Side-chain changes in a nanobody against a bacterial DUF2493 protein

The target was a bacterial protein containing a DUF2493 domain. Its modeled binding site combined strands, neighboring helices and loops, offering both hydrophobic side chains and exposed backbone.

Target sequence: MMHIIIAGSRNFNDYSVVEKEMMNYIGKFIGKLEIEIISGGATGVDALGERFAREHNLPLRIVPADWKTYGRSAGPRRNEQMARMAGTLVAFWDGKSRGTKNMIKMAWKHGLIVKVVNV

The binder was a nanobody of 126 residues, with this starting sequence: QVQLVESGGGLVQPGGSLRLSCVASGFTFSTNSNYNMGWFRQAPGKEREGLSRIALNPAGFTSYSDSVKGRFTISRDNAKNTVYLQMNSLKPEDTAVYYCARNDPLILTLRGYAYWGQGTQVTVSS

All structures and binding effects described here were computed rather than observed. Residues are numbered sequentially along each chain, without an antibody numbering scheme.

In the starting model, the binder's CDR1 loop hydrogen-bonded to target H3, G87 and G111, while CDR2 covered a hydrophobic surface formed by target M2, Y25, I26, F29, L33 and I113. CDR3 lay against target R84 and G111. Each step modified the best design so far, called the incumbent, and was judged against it.

In step 1, I54L made the predicted interface less stable, and the change was dropped. At this CDR2 position, isoleucine and leucine both only grazed target I113, so the contacts did not explain the loss. The two differ in where they branch, which may have mattered to the binder's own packing.

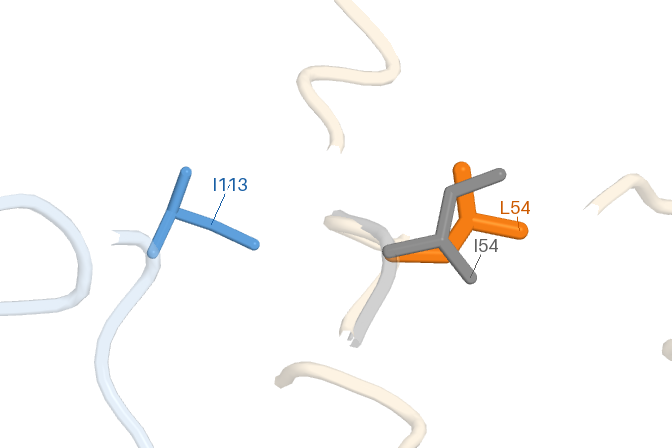
I54L beside target I113, with the old side chain in gray, the new one in orange and the target in blue. Throughout, dashed lines are the polar contacts of just the one model drawn; only those that persist from model to model count as bonds in the text.

Under N34H+F61Y, in step 2, predicted binding was far worse, and the incumbent stayed. N34 in CDR1 had hydrogen-bonded to both the backbone and the side chain of target H3, and F61 in CDR2 had rested against target Y25, I26, F29 and I113. The variant could not be placed reliably on the target. A bulkier histidine might have spoiled the hydrogen-bond geometry, or tyrosine's hydroxyl might have been awkward in that setting, but this step could not separate the two.

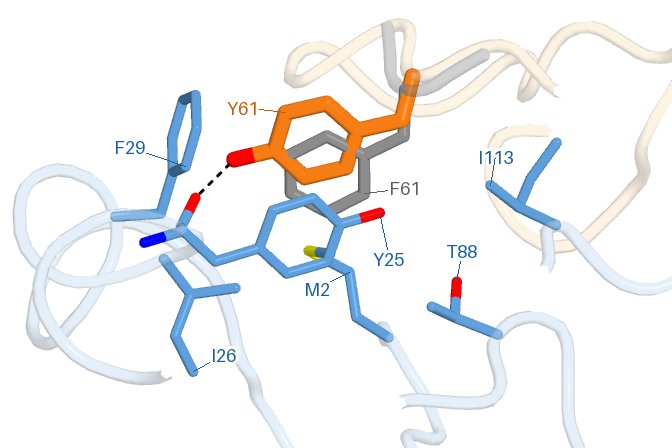
F61Y among target M2, Y25, I26, F29, T88 and I113.

In step 3, modeling suggested that I54N+G112D cost the binder affinity, and neither change was kept. Binder position 54 still only brushed target I113. G112 in CDR3 had lightly touched target K109 and H110, whereas aspartate found no stable partner despite the nearby lysine. Either a polar group at 54 or the loss of glycine's backbone freedom at 112 could have been responsible.

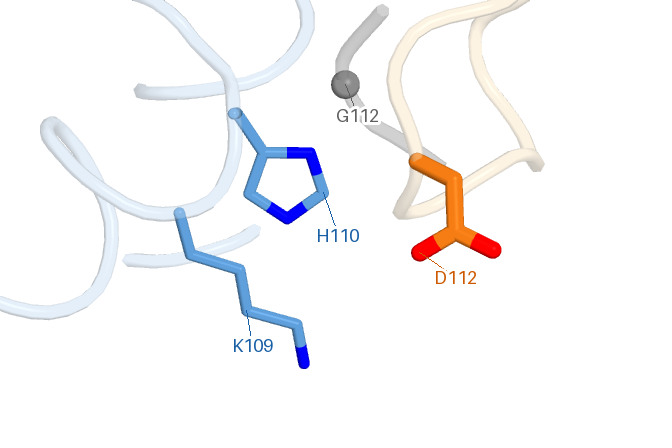
G112D with target K109 and H110.

Relative to the incumbent, N57D in step 4 lowered the predicted affinity, so the starting design remained in place. This CDR2 residue went from skimming target M2 to packing against it, but binder N34 lost its hydrogen bond to the backbone of target H3. In this background, the local gain may have come at the expense of CDR1's fit.

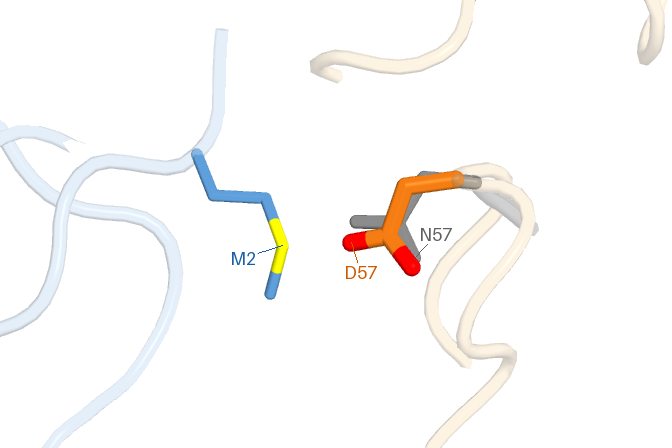
N57D beside target M2.

After N36Q, in step 5, the modeled interface was far less stable, and the change was rejected. N36 in CDR1 had hydrogen-bonded to the backbone of target G87 and G111 while leaning on I113. With glutamine, no dependable bound arrangement emerged. Glutamine carries the same amide one carbon farther out, which suggested that reach mattered here as well as chemistry.

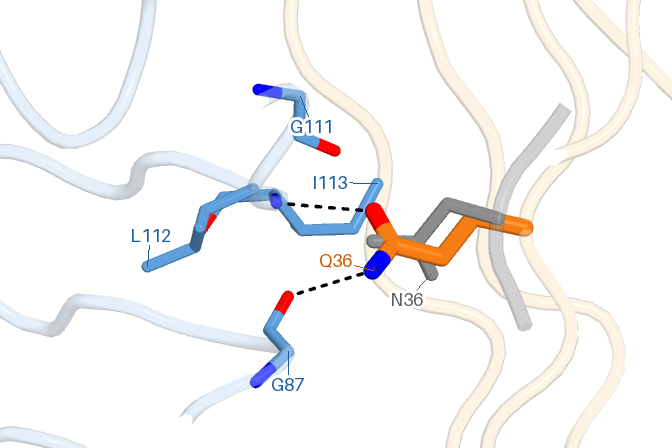
N36Q with target G87, G111, L112 and I113.

Under N36F, in step 6, computed binding was also far worse, and asparagine stayed. The model again failed to settle on a placement for the binder. Phenylalanine's ring is bulky and cannot replace the amide's hydrogen bonds. Together, the two variants pointed to a tight space beside the target backbone that suited a short polar side chain.

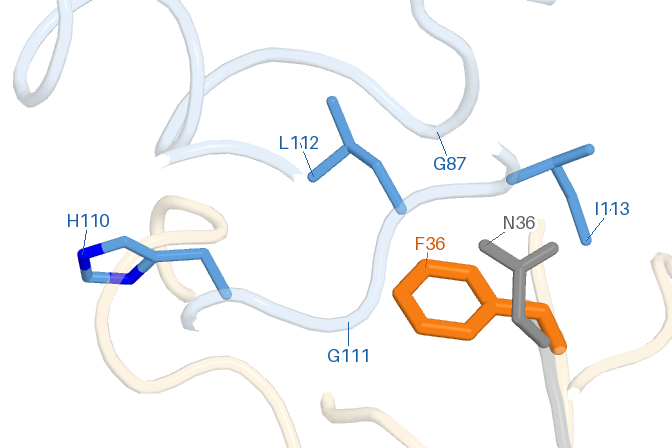
N36F laid onto the earlier design's pose, with target G87, H110, G111, L112 and I113.

In step 7, modeling suggested that the binder gained affinity upon A59L, and this variant became the incumbent. Alanine in CDR2 had contacted target M2 and F29, and leucine reached I26 as well. Nearby, binder F61 traded target I26 and F29 for T88 and K115, and the backbone of binder T62 gained a hydrogen bond to K115. The larger aliphatic side chain probably filled hydrophobic space that alanine had left open.

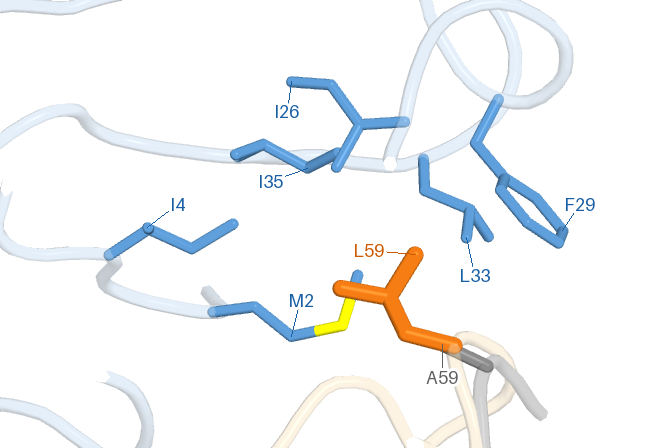
A59L among target M2, I4, I26, F29, L33 and I35.

With the L59 incumbent as the baseline, N57D in step 8 raised the predicted affinity and was carried forward. Both asparagine and aspartate now lay against target M2. Binder N32 gained contact with target L33, and framework residue S63 with target W108, although hydrogen bonds from binder N36, T62 and Y113 to target G87, K115 and G111, respectively, were lost. This mixed exchange did not clearly explain the gain. The same change had been unfavorable in step 4, so its value apparently depended on the residue at binder position 59.

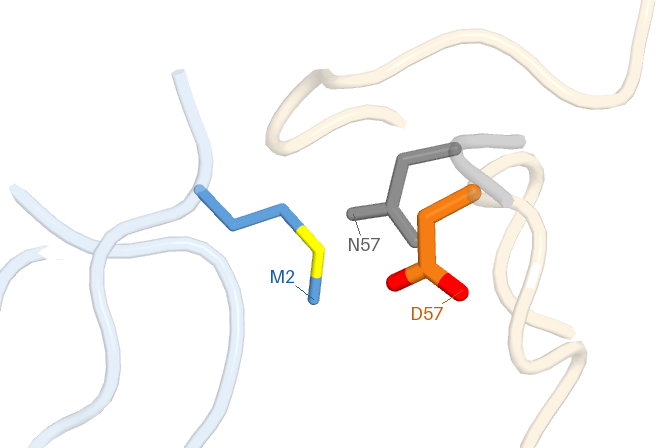
N57D next to target M2.

After N34D+I107L, in step 9, the interface was predicted to be more stable, and both changes entered the incumbent. Like asparagine, D34 hydrogen-bonded to the backbone and side chain of target H3. It added packing against target M2 while giving up contact with A86 and a hydrogen bond to G87. Binder N32 also shifted, gaining packing against target E34 but losing packing against M1 and a bond to the M2 backbone. Neither residue at 107, in CDR3, touched the target consistently. Position 34 was thus the one at the interface, but neither change was tested alone, so the credit belonged to the pair.

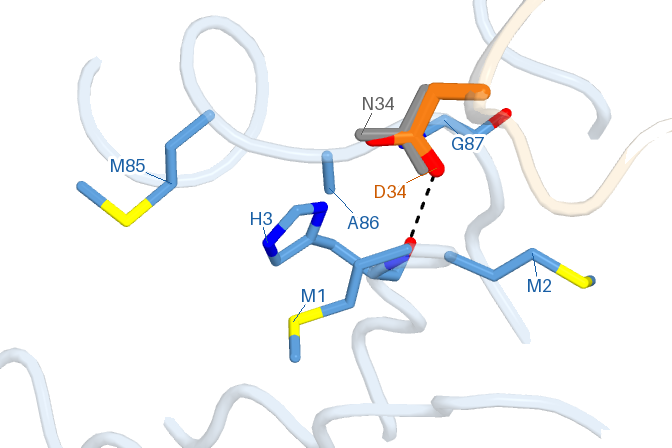
N34D with target M1, M2, H3, M85, A86 and G87.

Under L59S, in step 10, predicted binding was worse, and leucine was retained. In the incumbent, L59 touched target M2, Y25, I26 and F29. Serine kept only Y25 and F29, and a new contact between binder D34 and target A86 evidently did not compensate. Leucine had now outranked both alanine and serine, consistent with a need for nonpolar bulk on this patch.

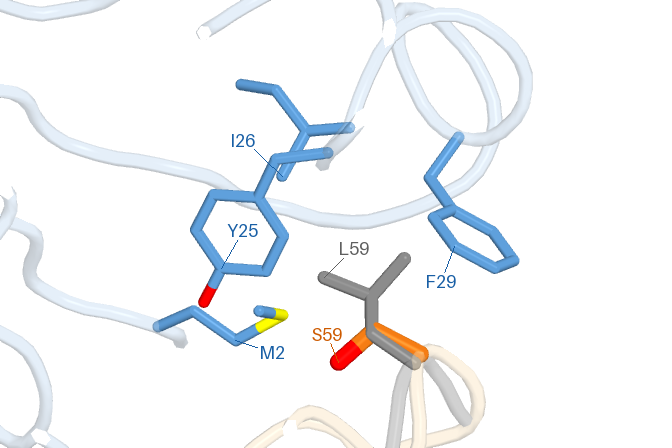
L59S among target M2, Y25, I26 and F29.

In step 11, modeling suggested that the binder retained about the same affinity upon F61Y, and the incumbent was unchanged. Either ring lay against target Y25, I113 and K115, so the hydroxyl seemed to be tolerated without adding anything. This cast suspicion on N34H in step 2, although the background had changed since then.

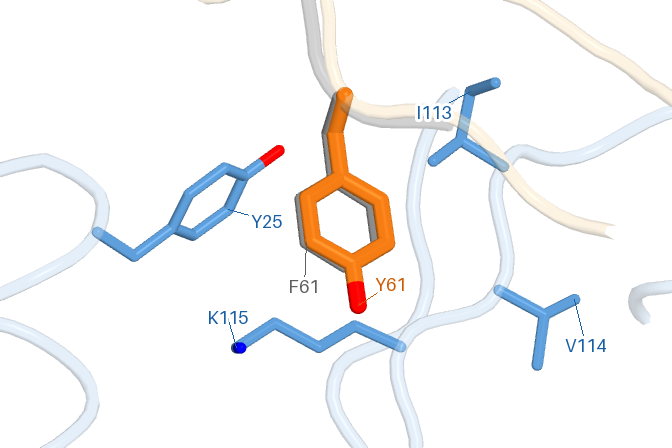
F61Y with target Y25, I113, V114 and K115.

S33N, in step 12, kept the predicted affinity near the incumbent's and was not adopted. Both side chains at this CDR1 position made only glancing contact with target M1 and M2, which probably left room for either. Binder S63 lost its packing against target W108 at no evident cost.

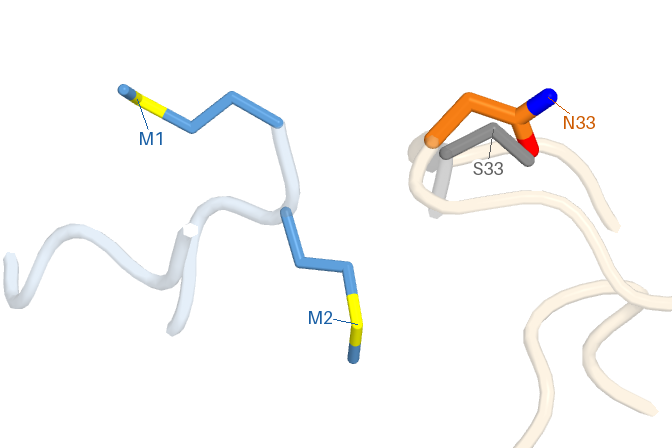
S33N beside target M1 and M2.

After D34L+R53N, in step 13, the computed interface was far less stable, and both changes were discarded. Leucine at 34 lost the hydrogen bonds to target H3 and merely brushed M1. R53 in CDR2 had bonded to the backbone of target W108 and L112 while lying against W108 and G111. The shorter asparagine kept only the L112 bond and touched I113 instead. Binder N32 also lost its hydrogen bonds to target M1 and E34 and its contact with L33, and gains at binder N36, L59 and F61 did not make up the difference. Polar anchors seemed to have weakened in separate parts of the site, though each change's share was unknown.

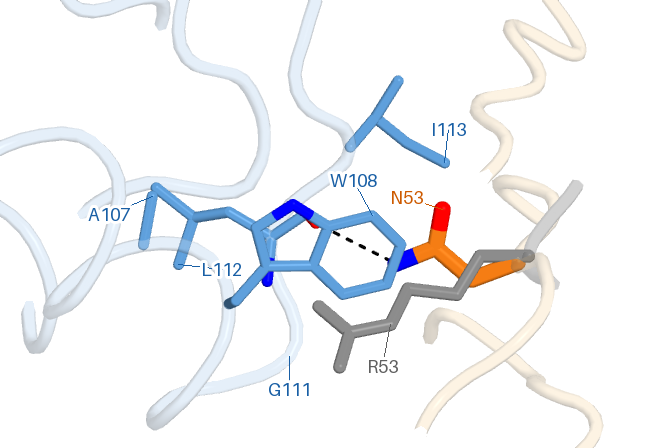
R53N with target A107, W108, G111, L112 and I113.

Under N32Y, in step 14, binding was expected to be worse, and the incumbent stood. N32 in CDR1 had made a main-chain hydrogen bond with the backbone of target M1, nestled against L33 and E34, and bonded to the E34 backbone. Tyrosine held no lasting contact. Binder R111 picked up contacts with target R84 and M85, while binder S63 lost its packing against W108. The large ring probably could not occupy asparagine's place.

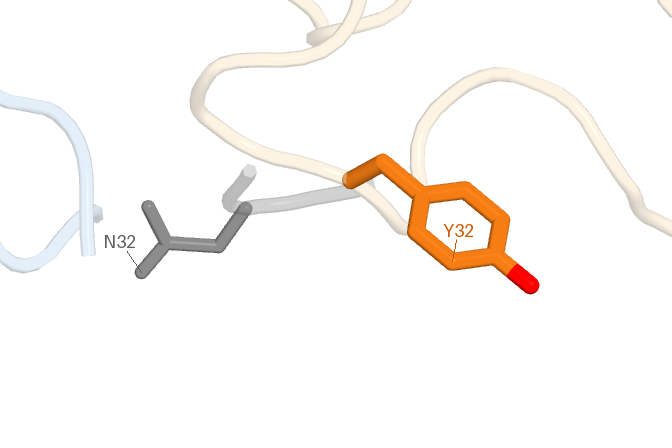
N32Y with the old binder laid onto the new pose and no target residue close enough to be drawn.

In step 15, modeling suggested that the binder lost affinity upon N32I, so asparagine was again kept. Isoleucine likewise failed to engage the target steadily. Because it is much smaller than tyrosine, ring bulk could not explain both results. A likelier common cause was loss of the compact amide, which may have helped hold this part of CDR1 against the target backbone.

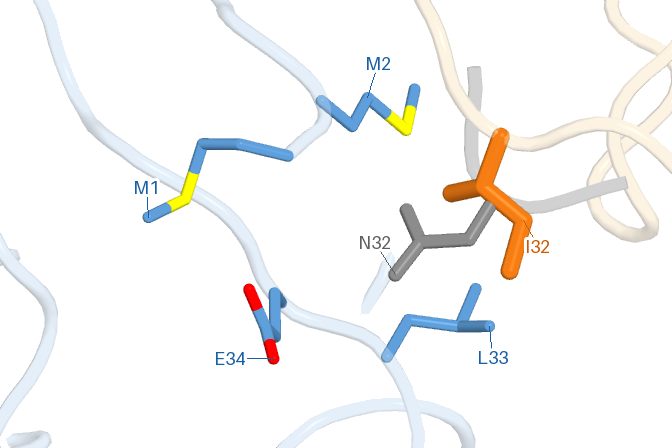
N32I with target M1, M2, L33 and E34.

Against the incumbent, D57G+R111Q in step 16 lowered the predicted affinity and was set aside. Glycine at 57 had no side chain to rest on target M2. In CDR3, R111 had shared a backbone-to-backbone hydrogen bond with target G111, whereas glutamine only skimmed H110 and G111. Packing shifted elsewhere too, with binder L59 losing target Y25 and binder F61 exchanging K115 for T88, among other adjustments. A looser CDR2, a displaced CDR3 or both could have accounted for the loss.

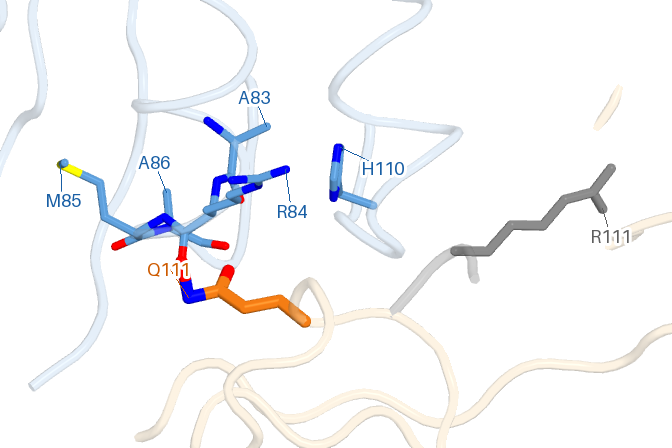
R111Q with the old binder laid onto the new pose, showing target A83, R84, M85, A86 and H110.

The best design overall was the incumbent from step 9, carrying N34D+N57D+A59L+I107L. It was predicted to bind far better than the start, and its interface was modeled with confidence.

Final sequence: QVQLVESGGGLVQPGGSLRLSCVASGFTFSTNSDYNMGWFRQAPGKEREGLSRIALDPLGFTSYSDSVKGRFTISRDNAKNTVYLQMNSLKPEDTAVYYCARNDPLLLTLRGYAYWGQGTQVTVSS

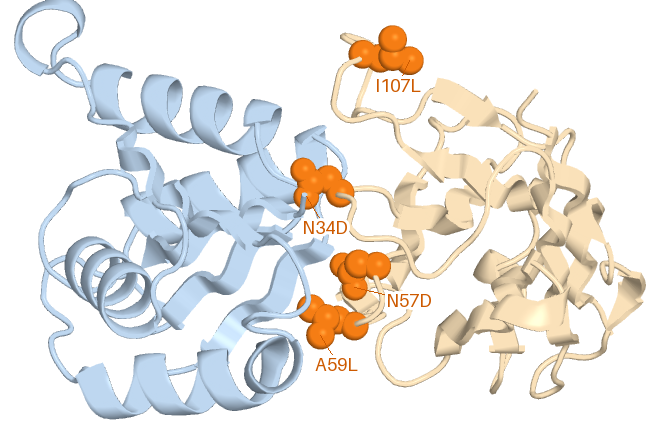
The whole final complex, with the target in pale blue, the binder in pale orange and the side chains that differ from the start as orange spheres.

Taken together, the predictions favored a binder that paired hydrogen bonds to the target backbone with good coverage of the hydrophobic patch. In CDR1, this meant short polar side chains: N32 beside target M1, L33 and E34, D34 at target H3, and N36 at target G111. In CDR2, it meant leucine at 59 against target M2, Y25, I26 and F29, with either phenylalanine or tyrosine at 61 against target Y25, I113 and K115. Aspartate at 57 was favored only once L59 was present. The best model also retained the long R53, reaching the backbone of target W108 and L112, and R111 beside target G111, though neither arginine was tested alone.

The predictions argued against larger or hydrophobic residues at binder positions 32 and 36, a small residue at 59, and even a conservative replacement of I54. On the weaker evidence of paired changes, they also discouraged histidine or leucine at 34, asparagine at 53, glycine at 57, glutamine at 111 and aspartate at 112.